User: How does an antibody grip a surface that mixes aromatic side chains with acidic and basic ones? The target is a polymerase nucleotidyl transferase domain-containing protein from Lachnospiraceae.

Target: MDKKLVLRRFADDVINLLGTSLVKIILYGSYARGDFHENSDMDVMILTSLDDDGIRKIENSVYDIASDYELSENVHISVSIKNIDHFNYWLGALPYYDNVEKEGIVLVG

Starting Fv: VH: QVQLQQSGAELVRPGTSVKISCKASGYDKDFSFIGWVKQRPGHGLEWIGDIEIFSGETNYNEKFKGKATLTADTSSSTAYMQLSSLTSEDSAVYFCATIKQSDIYWGQGTTLTVSS VL: DIQMTQSSSSFSVSLGDRTTITCKASEDINKRVAWFQQKPGNAPRLLISGASTLATGVPSRFSGSGSGKDYTLSITSLQTEDVATYYCQQNYKYPFTFGGGTKLEIK

Structure prediction before any mutation:
Amino acid sequence: MDKKLVLRRFADDVINLLGTSLVKIILYGSYARGDFHENSDMDVMILTSLDDDGIRKIENSVYDIASDYELSENVHISVSIKNIDHFNYWLGALPYYDNVEKEGIVLVG
Amino acid sequence: QVQLQQSGAELVRPGTSVKISCKASGYDKDFSFIGWVKQRPGHGLEWIGDIEIFSGETNYNEKFKGKATLTADTSSSTAYMQLSSLTSEDSAVYFCATIKQSDIYWGQGTTLTVSS
Amino acid sequence: DIQMTQSSSSFSVSLGDRTTITCKASEDINKRVAWFQQKPGNAPRLLISGASTLATGVPSRFSGSGSGKDYTLSITSLQTEDVATYYCQQNYKYPFTFGGGTKLEIK
């Protein structure tokens, strides 16, 4: 299956799961830069208004969605779920978050 | 809650390498970031670098490029720091730490002694 | 790199007194300052983030303030368990950097 279509379906599933608590979904890393290899993961960051406890309650459901695409489509999606305030606090200071912001392709939001 | 458990103290000869581990309990997908800090008497605390466990992406303080190499094993929730070409300047206590929201959680520290 | 300077390496203070520890950055760091407490043989403990936000579980006798380049950690009603070394850290620009530390001792 086309990897763009897999990402769209994944994003739609996350929208359905998180509803109004979803702020953004960002593709980053080698797939966003265009320097990926055949075995590279598609790195996805989900930004949410949920706090740590809220994230803990839903994170396994998100990981299960990603695993299902890995099993059915042989597409590896590496998911990072972050609170939006946490991301904004460290933006400008942590190169990891700066790279997500600079290189990322917004899928939702 | 997060707990970070580091490997034990190391006594090594100059010119060798050492690998320090940092195992996260409660890492079961709650957070993905491990930073490393060096503490030497008279030199205070220095940020070495950090690793995003899930993606494997690393960032280094320029001072430690070539000295420190950060890796991770997601299956065991363990981050590693390898220090190469050891000298007496590398004798220190090394901490791993993680950032969760604005809070920071620290490992217990690993004392490295490089003996001539 | 941003230099963080703690002008005093040590203070001797009486129990129950108020004390302040200062930290100066080499450039404006927009309140991106953390304060840590460290006791011998232990890892640092976060006290204050964002210059003034008290970390979870930290007693209210600790407080932080400051803006621009100049930041302060205050301890009121000093307790015996407050004997430690205190570090400021900027997290405005990578790499993060720490002050040299201020050791707090009881008279």
């Amino acid at each position: 299956m086309d990897k763009k279509l897999v990402l769209r379906r994944f994003a739609d599933d996350v929208i359905n799961l998180l509803g109004t608590s979803l702020v953004k979904i960002i593709l980053y890393g080698s797939y966003a830069r265009g320097d990926f290899h055949e075995n590279s993961d598609m790195d996805v960051m989900i930004l949410t208004s949920l706090d740590d406890d809220g994230i803990r309650k839903i994170e396994n459901s998100v990981y299960d969605i990603a695993s299902d695409y890995e099993l059915s489509e042989n597409v590896h999606i590496s998911v990072s779920i972050k609170n939006i305030d946490h991301f904004n606090y460290w933006l400008g200071a942590l190169p990891y978050y700066d790279n997500v912001e600079k290189e990322g392709i917004v899928l939702v939001g | 809650q997060v707990q970070l458990q580091q490997s034990g103290a190391e006594l090594v000869r100059p010119g060798t390498s050492v690998k320090i581990s940092c195992k996260a309990s409660g890492y079961d997908k709650d957070f993905s970031f491990i930073g490393w800090v060096k503490q030497r008497p008279g030199h205070g605390l220095e940020w070495i670098g950090d690793i995003e466990i899930f993606s494997g992406e690393t960032n280094y303080n320029e001072k430690f490029k070539g000295k420190a190499t950060l890796t991770a094993d997601t299956s065991s929730s363990t981050a590693y720091m390898q220090l190469s070409s050891l000298t007496s300047e590398d004798s220190a206590v090394y901490f791993c730490a993680t950032i969760k929201q604005s809070d920071i959680y620290w490992g217990q520290g690993t004392t490295l002694t490089v003996s001539s | 790199d941003i230099q963080m300077t703690q002008s005093s390496s040590s203070f001797s203070v009486s129990l129950g007194d108020r004390t302040t520890i200062t930290c100066k950055a080499s450039e404006d760091i927009n309140k991106r300052v953390a304060w840590f407490q460290q006791k011998p043989g232990n890892a640092p403990r976060l006290l204050i983030s964002g210059a003034s936000t008290l970390a979870t579980g930290v007693p209210s006798r600790f407080s932080g303030s400051g803006s621009g380049k100049d930041y302060t950690l205050s301890i009121t009603s000093l307790q015996t368990e407050d004997v430690a070394t205190y570090y400021c850290q900027q997290n405005y620009k990578y790499p993060f950097t720490f002050g040299g530390g201020t050791k707090l001792e009881i008279k």

Advisor: It has to cover greasy rings while accommodating nearby charges. All structures and binding outcomes here are computed, not measured. Numbering is sequential along each chain; antibody residues carry HC (heavy chain) or LC (light chain), and all others are the target's. Each variant builds on the running best, and only improvements carry forward.

User: Take serine in place of LC Tyr92, which grazes Gly92 and Ala93, and leucine in place of LC Phe96, which rests against Trp90, Ala93 and Leu94. Is this variant predicted to bind less or more avidly than the start?

Advisor: Far less avidly, with no reliable pose. Losing the phenylalanine ring may leave a hydrophobic gap, but neither mutation is tested alone.

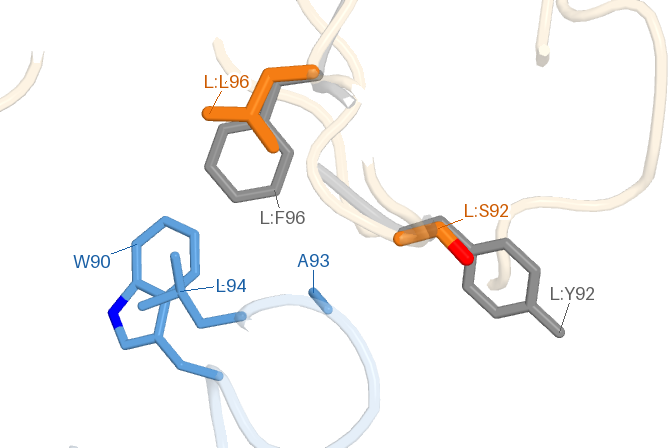
Leucine in place of LC Phe96 and serine in place of LC Tyr92 on the earlier pose, old side chains gray, new orange, and target Trp90, Ala93 and Leu94 blue. Only one of the repeated predictions is pictured each time, with dashes for its possible hydrogen bonds; the text goes by what most predictions agree on, which may be fewer bonds.

User: Does threonine alone in place of LC Tyr92, beside Gly92 and Ala93, make predicted binding worse?

Advisor: No, better, and this becomes the running best. Threonine grazes the same pair, while HC Glu52 gains a salt bridge to Lys82, so the benefit may be indirect.

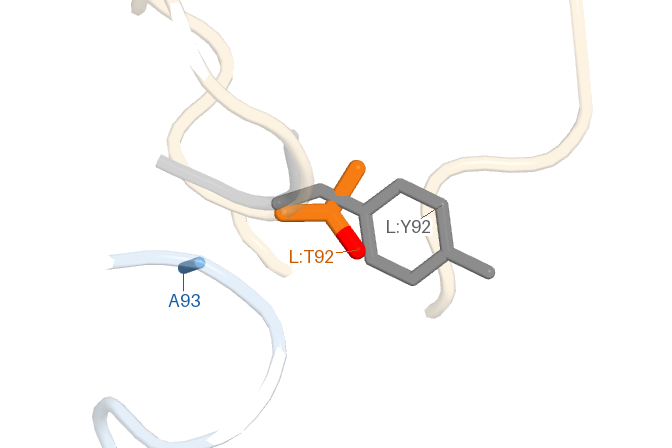
Threonine in place of LC Tyr92, with Ala93.

User: HC Ser32 hydrogen-bonds to Lys82; HC Glu52 pairs with that lysine and touches Tyr96. Would isoleucine and glutamine in their respective places help or hurt?

Advisor: Hurt badly, by prediction, leaving no dependable pose. Together they probably deprive Lys82 of favorable polar partners.

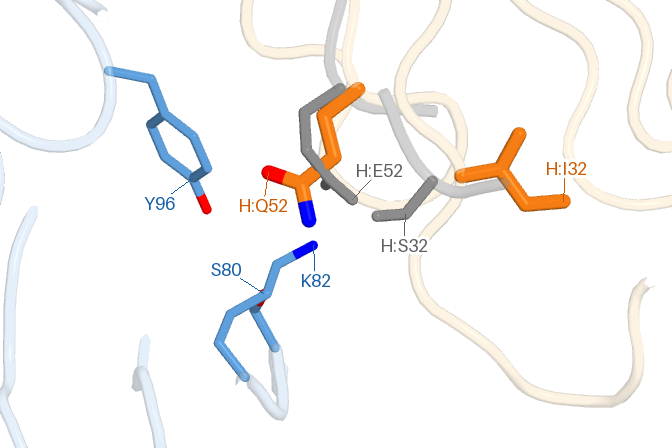
Isoleucine in place of HC Ser32 and glutamine in place of HC Glu52 on the earlier pose, with Lys82 and Tyr96.

User: With glutamine in place of HC Ile99, which lies against Trp90, is predicted binding less or more avid?

Advisor: Less avid. The antibody sits differently, with glutamine brushing Arg8 and Arg9. Trp90 seems to prefer a nonpolar neighbor here.

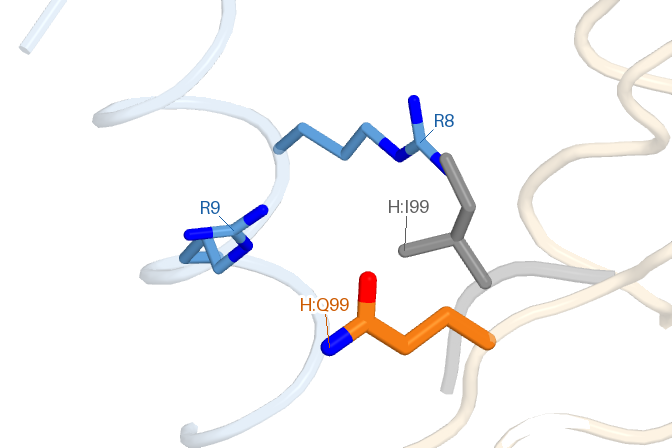
Glutamine in place of HC Ile99 in the new pose, with Arg8 and Arg9.

User: HC Glu57 touches Tyr96 and sits near Asp43. Does tyrosine in its place weaken modelled binding?

Advisor: No, it strengthens it and carries forward. Tyrosine keeps the Tyr96 contact and probably relieves repulsion from Asp43.

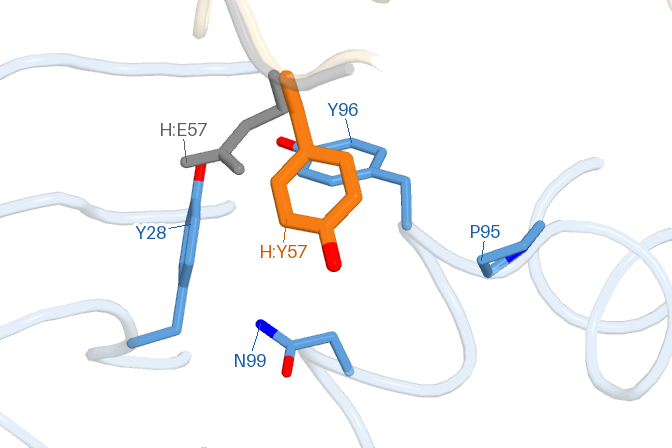
Tyrosine in place of HC Glu57, with Pro95, Tyr96 and Asn99.

User: LC Arg32 leans on Tyr89 and hydrogen-bonds to its backbone. Would tyrosine in its place help or hurt?

Advisor: It is predicted to hurt greatly, and no convincing pose emerges. A rigid ring may be unable to reproduce arginine's backbone bond.

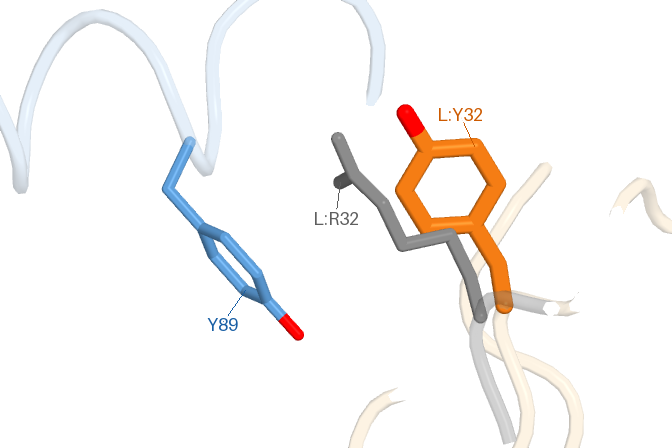
Tyrosine in place of LC Arg32 on the earlier pose, with Tyr89.

User: Consider arginine in place of HC Tyr27, which skims Arg56, and leucine in place of HC Phe33, which contacts Leu94, Tyr96 and Tyr97. Less or more avid?

Advisor: About equally avid, as computed. Arginine still skims Arg56, and leucine loses Leu94 but retains both tyrosines, which apparently suffices.

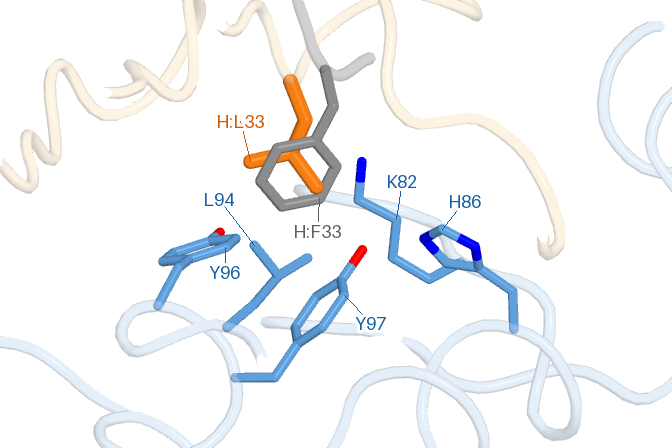
Leucine in place of HC Phe33, with Leu94, Tyr96 and Tyr97.

User: HC Asp28 lightly touches Arg56, HC Ser32 grazes Lys82, and LC Thr92 brushes Gly92 and Ala93. With isoleucine, threonine and isoleucine in their respective places, is predicted binding worse?

Advisor: Yes, far worse, without a trustworthy pose. Such faint contacts don't explain the drop or single out a mutation.

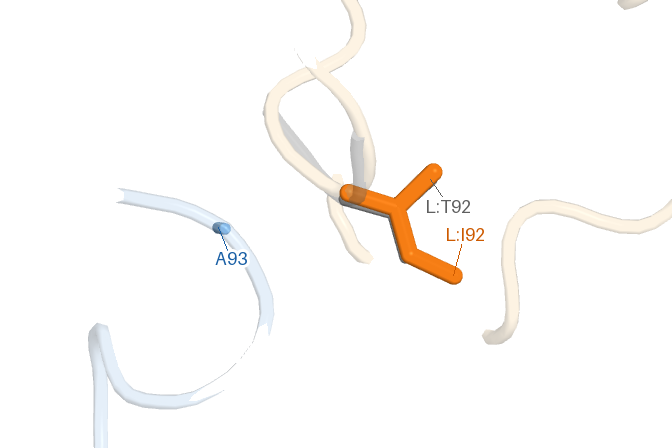
Isoleucine in place of LC Thr92 on the earlier pose, with Ala93.

User: Would lysine in place of LC Arg32, the partner of Tyr89, help or hurt?

Advisor: Hurt, the prediction says. Lysine preserves both the packing and the backbone bond, so the contacts don't explain it. Arginine's flat, charged tip may fit better than either replacement.

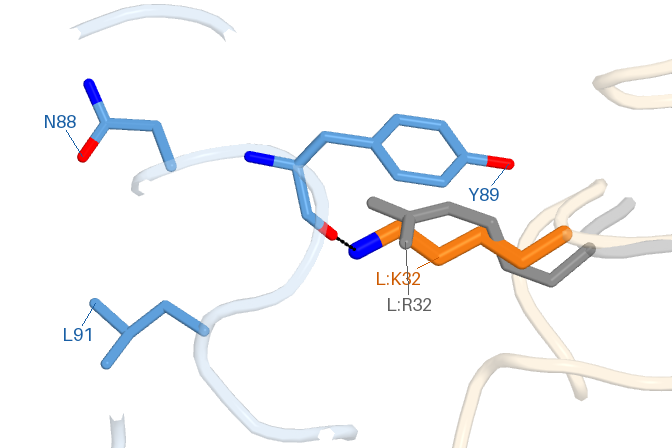
Lysine in place of LC Arg32, with Asn88, Tyr89 and Leu91.

User: With proline in place of HC Tyr57, which rests on Tyr96, is expected binding less or more avid?

Advisor: Much less avid, with no credible pose. Proline may sacrifice that packing and distort the loop.

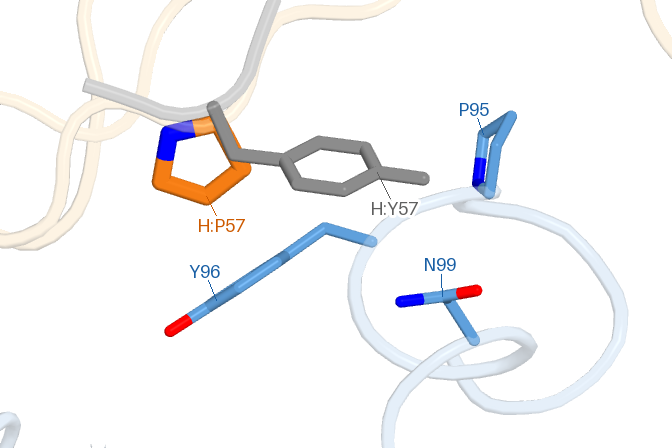
Proline in place of HC Tyr57 on the earlier pose, with Tyr96 and Asn99.

User: HC Asp28 grazes Arg56, HC Asp30 sits near Asp52, and HC Phe31 lacks a steady partner. Do serines in place of both aspartates, with asparagine in place of the phenylalanine, weaken predicted binding?

Advisor: No, it improves, and all three stay. HC Ser28 meets Arg56, HC Ser30 hydrogen-bonds with Ile81 and Lys82, and HC Asn31 with Asp52. Trading repulsion for hydrogen bonds plausibly helps, though the credit belongs to the set.

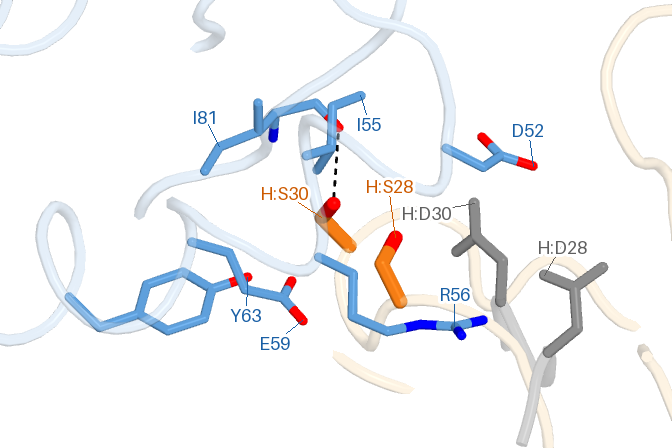
Serines in place of HC Asp28 and HC Asp30 in the new pose, with Asp52, Arg56 and Ile81.

User: HC Lys29 makes a backbone hydrogen bond with Glu59, and HC Phe54 now has no stable contact. Would phenylalanine and serine in their respective places help or hurt?

Advisor: Help, as modelled, giving a new running best. HC Phe29 finds no steady partner, but HC Ser54 hydrogen-bonds to Ser78 and Ser80. HC Ser28 gains bonds to Asp52 and Glu59, while HC Ser30 leaves Ile81 and Lys82 for Tyr63. Either the new serine or this rearrangement could be responsible.

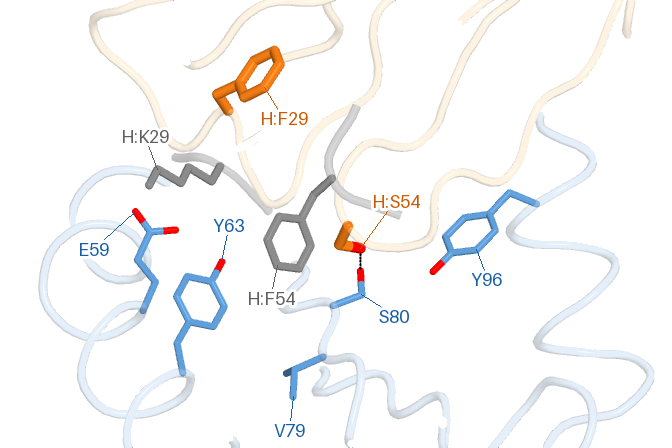
Phenylalanine in place of HC Lys29 and serine in place of HC Phe54, with Glu59, Tyr63 and Ser80.

User: With serine in place of LC Asn91, which adjoins Trp90, is computed binding less or more avid?

Advisor: About equally avid. Serine still reaches Trp90, which seems to be enough.

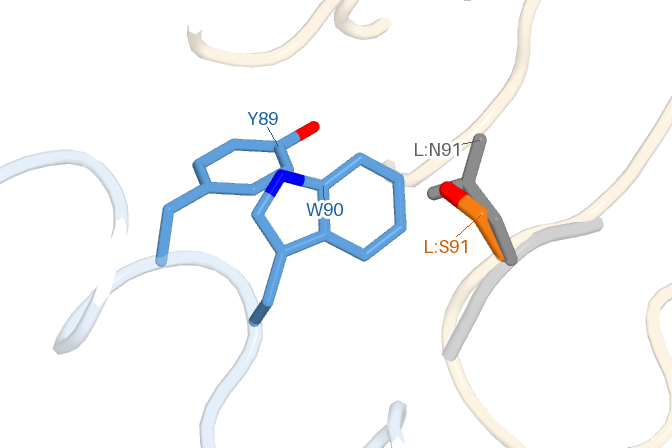
Serine in place of LC Asn91, with Tyr89 and Trp90.

User: HC Gly26 bonds through its backbone to Arg56, HC Tyr27 skims Asp52 and Arg56, and HC Ser30 touches Tyr63. With proline, asparagine and isoleucine in their respective places, is predicted binding worse?

Advisor: Yes, far worse. Isoleucine keeps Tyr63, but the other two make no steady contact, HC Ser28 loses both its bonds, and HC Ser54 loses Ser78. The combination probably reshapes the first HC loop.

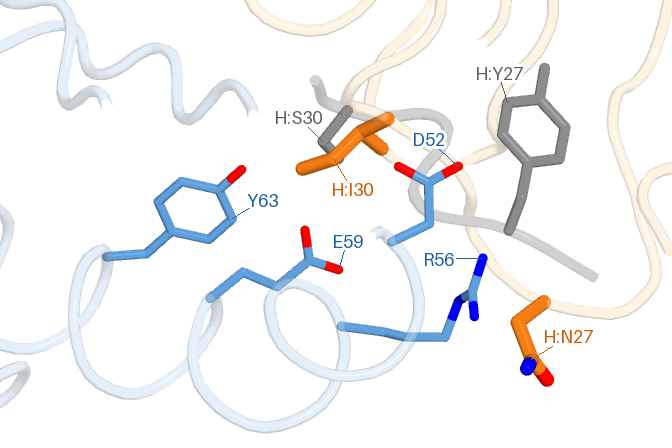
Asparagine in place of HC Tyr27 and isoleucine in place of HC Ser30, with Arg56 and Tyr63.

User: Would tyrosine in place of HC Lys100, which lies against Asp52, help or hurt?

Advisor: Neither, really, by prediction. Tyrosine keeps Asp52 and hydrogen-bonds to Asp53, perhaps offset by contacts lost elsewhere with Tyr63, Asn83 and His86.

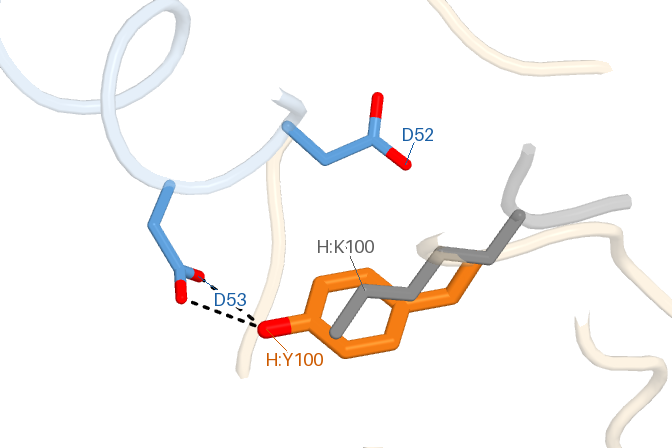
Tyrosine in place of HC Lys100, with Asp52 and Asp53.

User: Does leucine in place of LC Asn91, against Trp90, weaken modelled binding?

Advisor: No, it stays about the same. Leucine also contacts Trp90, suggesting that polarity matters little here.

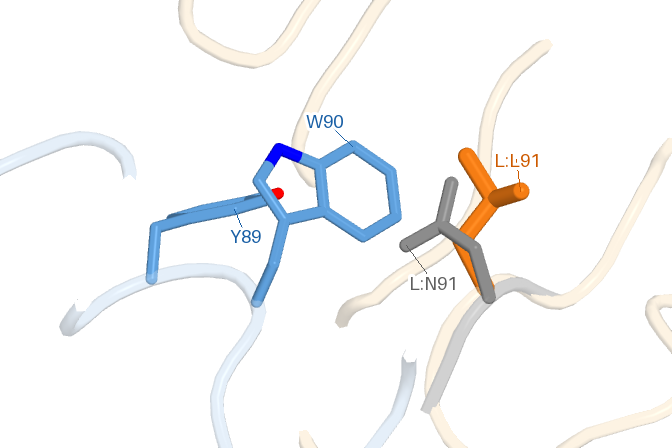
Leucine in place of LC Asn91, with Tyr89 and Trp90.

User: Which design is best overall?

Advisor: The one combining LC Thr92 with HC Ser28, HC Phe29, HC Ser30, HC Asn31, HC Ser54 and HC Tyr57. It is predicted to bind far better than the start, with a confidently modelled interface.

Final Fv: VH: QVQLQQSGAELVRPGTSVKISCKASGYSFSNSFIGWVKQRPGHGLEWIGDIEISSGYTNYNEKFKGKATLTADTSSSTAYMQLSSLTSEDSAVYFCATIKQSDIYWGQGTTLTVSS VL: DIQMTQSSSSFSVSLGDRTTITCKASEDINKRVAWFQQKPGNAPRLLISGASTLATGVPSRFSGSGSGKDYTLSITSLQTEDVATYYCQQNTKYPFTFGGGTKLEIK

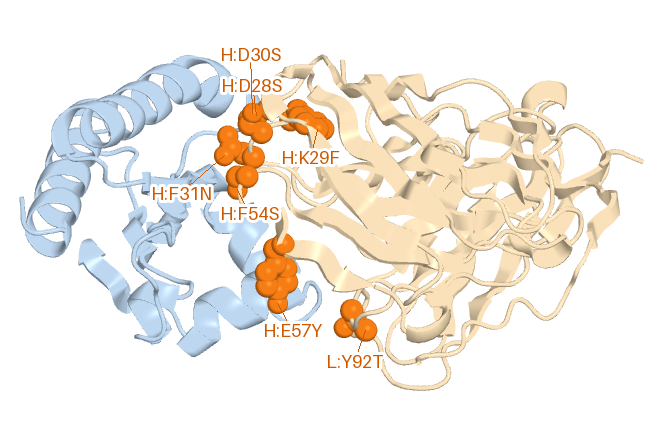
The final complex, target pale blue and binder pale orange, with mutated side chains as orange spheres.

User: What does this target want from a binder?

Advisor: The predictions favor hydrophobic cover for Trp90, Leu94 and Tyr96, supplied by HC Ile99, LC Phe96, HC Phe33 and HC Tyr57, with LC Arg32 against Tyr89. Around that core, they favor acidic HC Glu52 opposite Lys82, and small, neutral hydrogen-bonders: HC Ser28 and HC Asn31 by Glu59, and HC Ser54 by Ser80. LC Asn91 and HC Lys100 tolerate the replacements tried.

They disfavor acids near Asp43 and probably Asp52, glutamine in place of HC Ile99, proline in place of HC Tyr57, and even conservative lysine in place of LC Arg32.